Researcher: The target is a bacterial DNA-binding transcriptional regulator of the PadR family.

Target sequence: MTQIEVILLSLLYDKDYYGYEFETVIEQRNMRGWTDIGFSSIYNSLNKLEKKGYIGSRYEKEYGSPKRKVYFIKEETKVIIRNQIIKMISEYKNDPSEFDIGLLFSYLVTKEEFKKALINHKENLKYRKEFLNKRYDQHPTAKERPHIKALFERPIAFIDTEISWIENFINENF

Starting minibinder: DPDDDRVTALLKRLAARVFTDPDVYAVFENLLEDEDFDAAFGIAAEEHARNGGRDEIARELIIEIGEFLGMSESQYAKYL

Predicted complex (target, then binder):
């Protein structure tokens, strides 16, 4: 199950949606500057989910407007998505980062080059932290909604820890 | 249905101005044949934006179609 499929099914769990609404709702909930989910990827995923039998659709007509296709989740799919959400939160994956690979082969560069790269990485982390803090402060309800609050606070805590590690590493090795 | 026919004609006019990749156009055609007007509009509006958003006739069509579909200005303005 792809990340887009999980997002679409999770949104459909609570209510039925016109296809255009998904892009708007996903954008509104992309509080940390999550990557683009565009119309083509959304409709490709909705089509696949409908073909798999996880969702259905119907047409609704309002006076003076073209008919609109409305998507809905099938009841048997609700347990599947709940179990997937539990799995996504519960699992731990040990995926090495690009930074980890860079550290592994850092002996291929000069000590001066390595130090400069670490300082630049720290500055990039500081910039990312400032971005997250600005978005968090501008959000009207994030501090009241635990799942949104967590999505701001968790990456900031990781950034702070990583900055501290880099500073200590430089102090000890340079 | 005259509303469906009108939006179909408008979407075909927009499509003529925004698609350059025949595979993406084929997706649009299938959506339009299925009468999924919201989806067909979204794909075409996304192509306009990907092309740089400089076609003024396409911009006017996006506004007209978006309003006819009952979308708010905020829902389609990002493609303008």
């Amino acid at each position: 199950m792809t990340q887009i499929e999980v997002i679409l099914l999770s949104l459909l769990y609570d209510k039925d949606y016109y296809g255009y609404e998904f892009e708007t709702v996903i954008e509104q909930r992309n509080m940390r500057g999550w990557t683009d989910i565009g119309f083509s990827s959304i409709y490709n995923s909705l089509n696949k989910l409908e073909k798999k039998g996880y969702i259905g659709s119907r047409y609704e007509k309002e006076y003076g407007s073209p008919k609109r296709k409305v998507y809905f989740i099938k009841e048997e799919t609700k347990v599947i998505i709940r179990n997937q959400i539990i799995k996504m939160i519960s699992e731990y994956k040990n995926d090495p980062s690009e930074f980890d690979i860079g550290l592994l082969f850092s002996y291929l560069v000069t000590k001066e080059e390595f130090k400069k790269a670490l300082i630049n990485h720290k500055e990039n982390l500081k910039y990312r932290k400032e971005f997250l803090n600005k978005r968090y402060d501008q959000h009207p309800t994030a501090k009241e909604r635990p799942h949104i609050k967590a999505l701001f606070e968790r990456p900031i805590a990781f950034i702070d820890t990583e900055i501290s590690w880099i500073e200590n590493f430089i102090n000890e090795n340079f | 249905d005259p509303d469906d026919d009108r939006v179909t004609a408008l979407l075909k006019r927009l499509a003529a101005r925004v698609f350059t990749d025949p595979d993406v156009y084929a997706v649009f055609e299938n959506l339009l044949e299925d009468e999924d007007f919201d989806a067909a509009f979204g794909i075409a509006a996304e192509e306009h934006a990907r092309n740089g958003g400089r076609d003024e006739i396409a911009r006017e069509l996006i506004i007209e179609i978006g309003e006819f579909l009952g979308m708010s200005e905020s829902q389609y303005a990002k493609y303008l």

Modeller: All structures and binding changes here are computed predictions, not measurements.

Researcher: Binder Asp4 rests against target Lys67 and hydrogen-bonds to its backbone, while binder Ile43 touches target Ser40. Verdict on D4Y+I43T?

Modeller: Predicted to be strongly detrimental. No reliable binding arrangement emerges, so there are no new contacts to read, and this pair alone cannot tell us which swap is responsible.

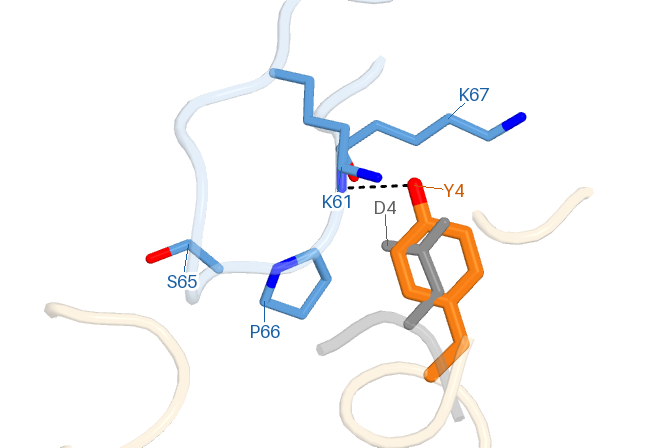
D4Y near target Lys61, Pro66 and Lys67, with the old side chain gray, the new one orange and target residues blue. Dashes in these pictures mark polar contacts in a single prediction; the description keeps to bonds found in a majority of the models.

Researcher: Should D4Y alone, replacing that same partner of target Lys67, go into affinity maturation?

Modeller: No; it is predicted to undermine binding severely. The binder again has no dependable placement, so this swap suffices for the damage. Tyrosine probably cannot reproduce the compact aspartate's hydrogen bond to the target backbone.

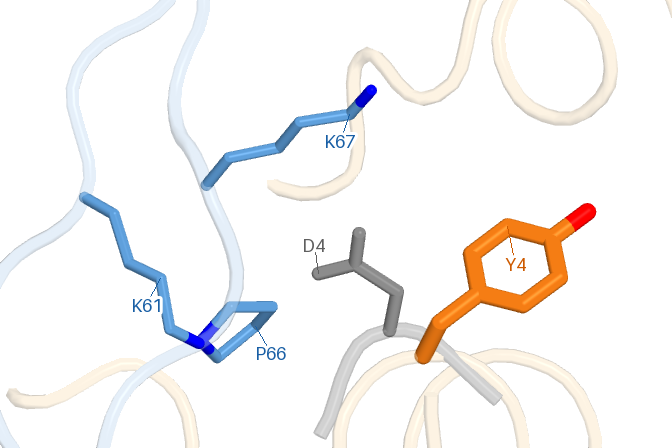
D4Y beside target Lys61, Pro66 and Lys67.

Researcher: Binder Phe68, in helix 4, lies against target Pro66. Tell me what F68I does to affinity.

Modeller: It leaves predicted affinity about unchanged, and is not kept. Isoleucine still meets the proline, although binder Leu69 loses contact with it. An aromatic ring seems unnecessary when another hydrophobic side chain takes its place.

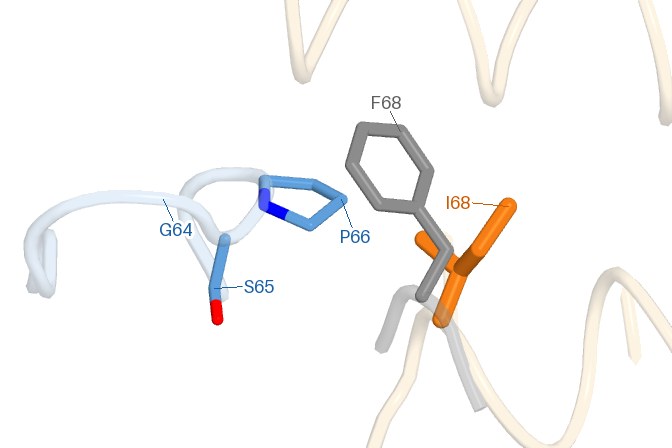
F68I beside target Gly64, Ser65 and Pro66.

Researcher: Binder Tyr79, in helix 5, touches target Phe39. In short, what is the expected effect of Y79W?

Modeller: Essentially none, so tyrosine stays. Tryptophan also touches Phe39. Binder Leu31 and Ile43 gain packing against target Tyr43, while binder Asp36 loses a salt bridge and Glu46 a hydrogen bond. These changes may cancel.

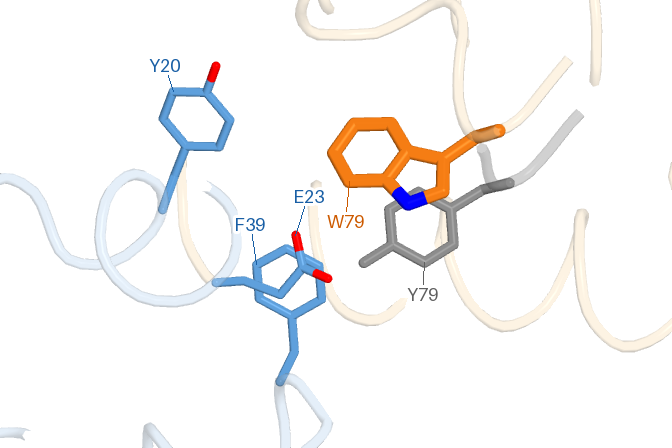
Y79W with target Tyr20, Glu23 and Phe39.

Researcher: Binder Tyr25, in helix 2, has no consistent contact with the target. Rank Y25L against the running best: which binds more strongly?

Modeller: Neither; they look equivalent in the predictions, and the starting design stays. Leucine makes no lasting contact either, which probably explains the indifference, though binder Phe37 loses its packing against target Lys67.

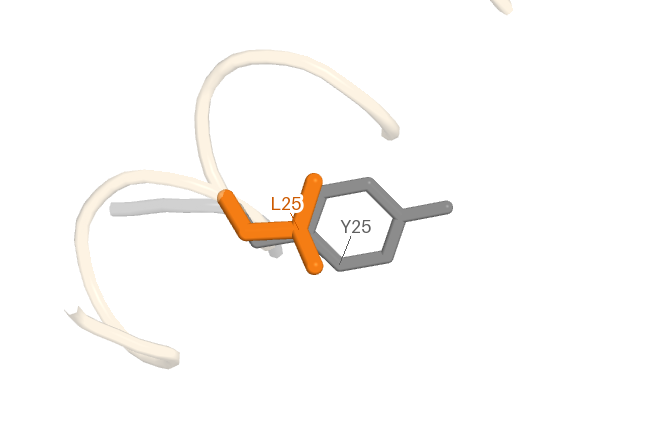
Y25L, with no target residue close enough to draw.

Researcher: In helix 3, binder Asp38 touches target Tyr20 and forms a salt bridge with target Arg68, while binder Ile43 meets target Ser40. Does D38F+I43Q still hold on as well as before?

Modeller: No, its predicted hold is far weaker, and its placement becomes uncertain. Trading a small acid for a bulky ring beside arginine is a plausible cause, but the glutamine could contribute.

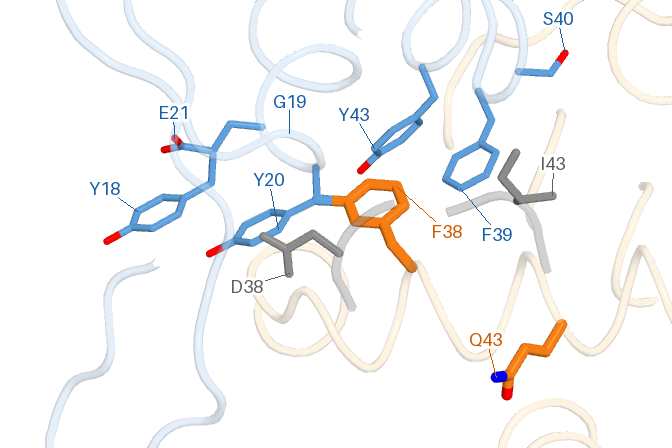
D38F+I43Q among target Tyr20, Phe39, Ser40 and Tyr43.

Researcher: Two binder loop residues form salt bridges, Asp1 with target Lys61 and Glu35 with target Lys67. Verdict on D1P+E35F?

Modeller: Strongly detrimental, by prediction, with no trustworthy complex. Neither replacement can pair with lysine's charge, which suggests that at least one of these acids matters.

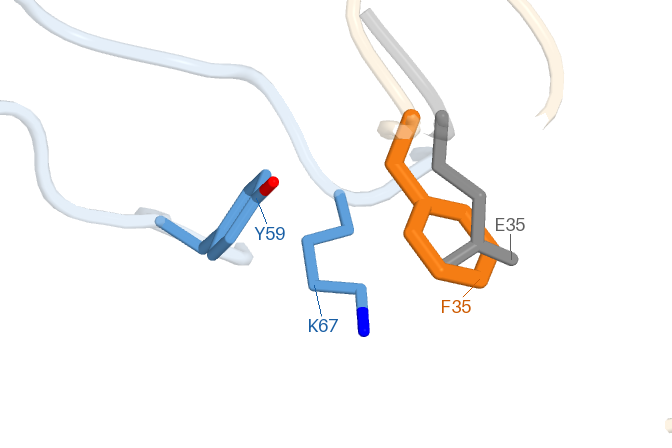
E35F beside target Tyr59 and Lys67.

Researcher: Binder Ala39, in helix 3, touches target Tyr43, and binder Tyr79 touches target Phe39. Should A39L+Y79E go forward?

Modeller: Yes; it is predicted to boost binding greatly and becomes the running best. Leu39 reaches target Gly19, Tyr43 and Tyr71, and binder Val27 and Leu31 also settle against Tyr43, though a few contacts elsewhere drop out. The new Glu79 sits near target Glu23, a seemingly unfavorable pairing. Leucine filling hydrophobic space is therefore the likelier explanation, but neither swap is isolated.

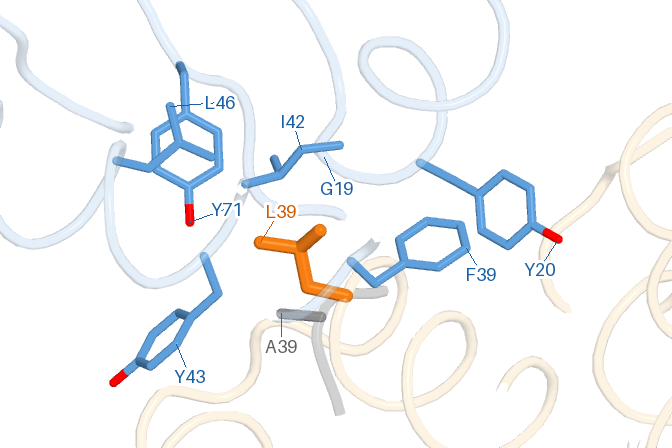
A39L among target Gly19, Tyr43, Leu46 and Tyr71.

Researcher: Binder Asp34, at the end of helix 2, pairs with target Lys69 and hydrogen-bonds through its backbone to target Tyr59. Binder Phe68 meets target Pro66. Tell me what D34W+F68N does to affinity.

Modeller: It lowers predicted affinity sharply. Trp34 retains the backbone bond but not the salt bridge. Asn68 only grazes target Ser65 and Pro66, and binder Leu69 comes off that proline. Lost charge pairing, lost hydrophobic cover or both could be responsible.

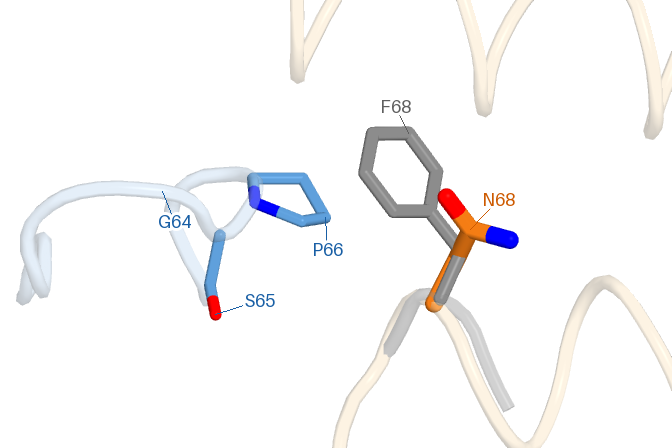
F68N near target Gly64, Ser65 and Pro66.

Researcher: Binder Lys78, in helix 5, forms a salt bridge with target Glu23. Briefly, what is the expected effect of K78L?

Modeller: Little or none, so lysine stays. Leucine leans on target Glu27, and binder Ile43 regains target Ser40. Either the salt bridge contributes little or the new packing compensates.

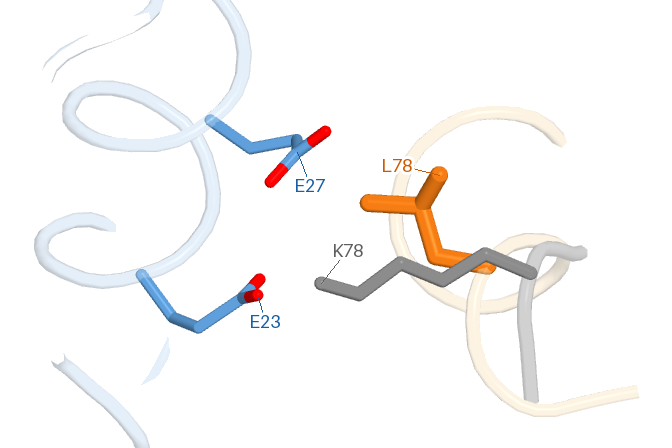
K78L with target Glu23 and Glu27.

Researcher: Binder Leu31 touches target Tyr43. Binder Asp38 now nestles against target Gly19 and Tyr20, bonding to the Tyr20 backbone and pairing with Arg68. Rank L31Q+D38L against the running best.

Modeller: The running best is predicted to bind far more strongly. The variant finds no convincing fit. Leucine cannot make the aspartate's polar contacts, which would agree with the D38F result, although a second swap clouds both cases.

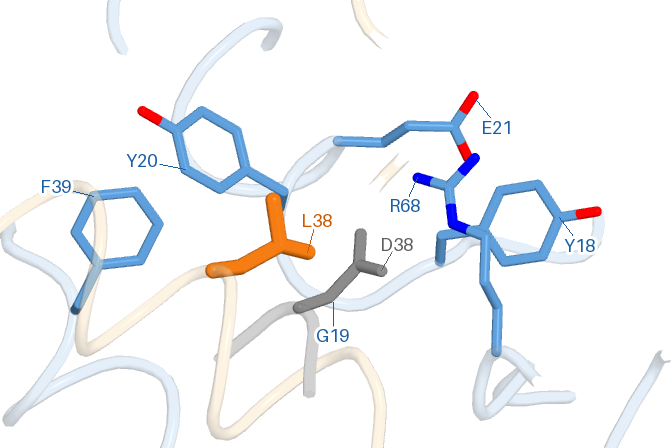
D38L laid onto the earlier design's pose, near target Gly19, Tyr20 and Arg68.

Researcher: L31A shortens the binder's helix 2 residue that rests on target Tyr43. Does this variant hold on as well as before?

Modeller: Yes, and it is predicted to hold better, so L31A joins the running best. Alanine still touches Tyr43. Binder Val27 gains target Ser40 and Asn44, and the backbone of binder Asn30 bonds to Tyr43, although binder Leu39 loses target Tyr71. The smaller side chain may let helix 2 sit closer.

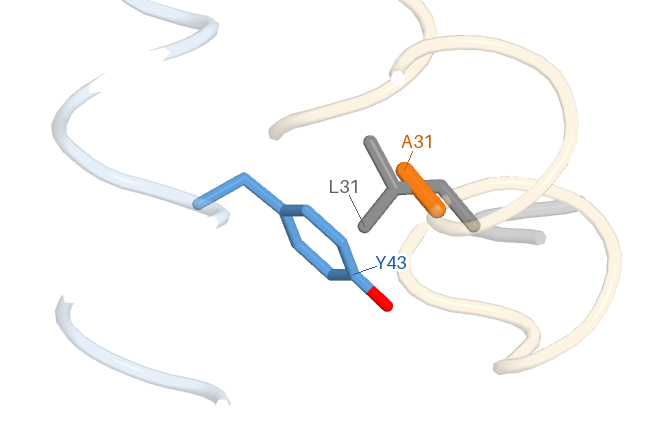
L31A beside target Tyr43.

Researcher: Binder Leu69, in helix 4, lies on target Pro66, and its backbone hydrogen-bonds to target Arg68. Verdict on L69R?

Modeller: Predicted to be highly detrimental. Both contacts go, and the new arginine sits near the like-charged Arg68. Binder Asp1 and Asp3 also lose their salt bridges to target Lys61. Lost packing may unsettle the grip on this target loop, with repulsion possibly adding to it.

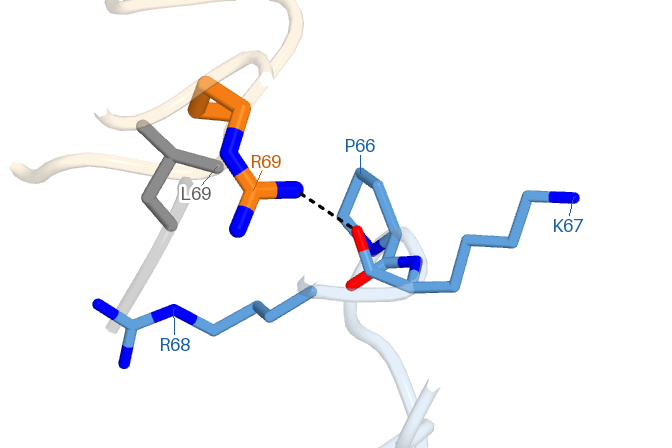
L69R beside target Pro66, Lys67 and Arg68.

Researcher: Binder Asp38 engages target Gly19, Tyr20 and Arg68, while binder Gly42, a helical turn away, just brushes target Tyr20 and Phe39. Should D38R+G42Y go forward?

Modeller: No; it is expected to undermine binding badly, and no clear binding mode remains. Reversing the charge beside target Arg68 could repel it, and tyrosine may not fit where glycine sat. Their effects cannot be separated.

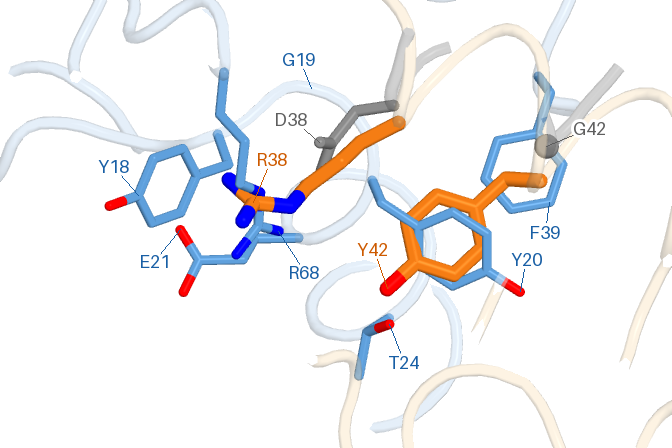
D38R+G42Y laid onto the earlier design's pose, near target Tyr20, Phe39 and Arg68.

Researcher: Back at binder Leu69, with its contacts to target Pro66 and Arg68, tell me what L69Q does to affinity.

Modeller: It lowers predicted affinity steeply. Glutamine scarcely reaches Pro66, and the bond to Arg68 and the bridges to target Lys61 disappear again. Since glutamine is uncharged, losing leucine's hydrophobic fit explains both swaps better than repulsion alone.

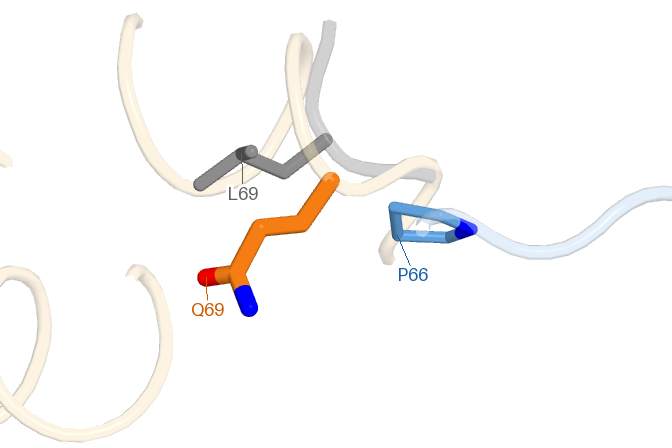
L69Q near target Pro66, with the old binder laid onto the new pose.

Researcher: In helix 3, binder Phe37 rests on target Pro66 and Lys67, while binder Gly42 skims target Tyr20 and Phe39. What is the expected effect of F37V+G42M?

Modeller: It is expected to diminish binding. Met42 reaches target Glu23 and Phe39, but Val37 loses Pro66 and hardly meets Lys67. Binder Asp4 also loses its salt bridge to Lys67, and binder Asp38 its bond to the Tyr20 backbone. Valine may leave a gap, or methionine may push the surfaces apart.

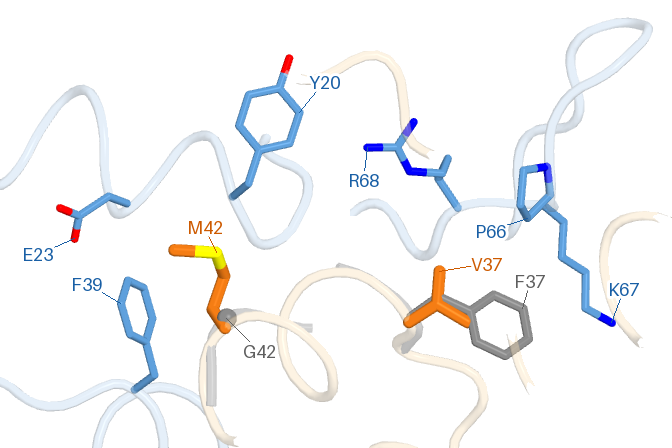
F37V+G42M among target Tyr20, Glu23, Phe39, Pro66 and Lys67.

Researcher: Which design is best overall?

Modeller: The one carrying L31A+A39L+Y79E. It is predicted to bind far better than the start, with a confidently modelled interface.

Final sequence: DPDDDRVTALLKRLAARVFTDPDVYAVFENALEDEDFDLAFGIAAEEHARNGGRDEIARELIIEIGEFLGMSESQYAKEL

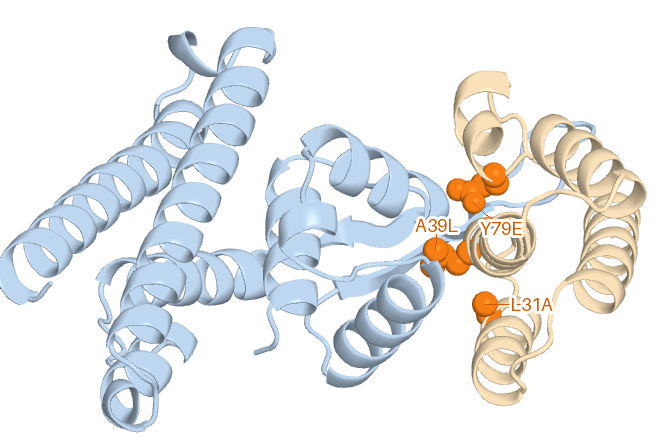
The final complex, with the target pale blue, the binder pale orange and side chains that differ from the start as orange spheres.

Researcher: What does this target want from a binder?

Modeller: The predictions favor acids facing the target's basic stretch from Lys61 to Lys69. Binder Asp4 has the most direct support. Every variant replacing Asp38 also fares far worse, as do those replacing Asp1, Asp34 or Glu35, though always in paired swaps.

Around target Pro66, they favor hydrophobic binder side chains: leucine at 69, phenylalanine or isoleucine at 68, and probably phenylalanine at 37. Against target Tyr43, size seems to matter, with a small alanine at binder position 31 and probably a larger leucine at 39. Binder positions 25, 78 and 79 look more tolerant.

They argue against a bulky ring at binder position 4, polar or positive side chains at 69, and probably any loss of the acid at 38. Enlarging binder Gly42 also deserves caution, though its effect alone is unknown.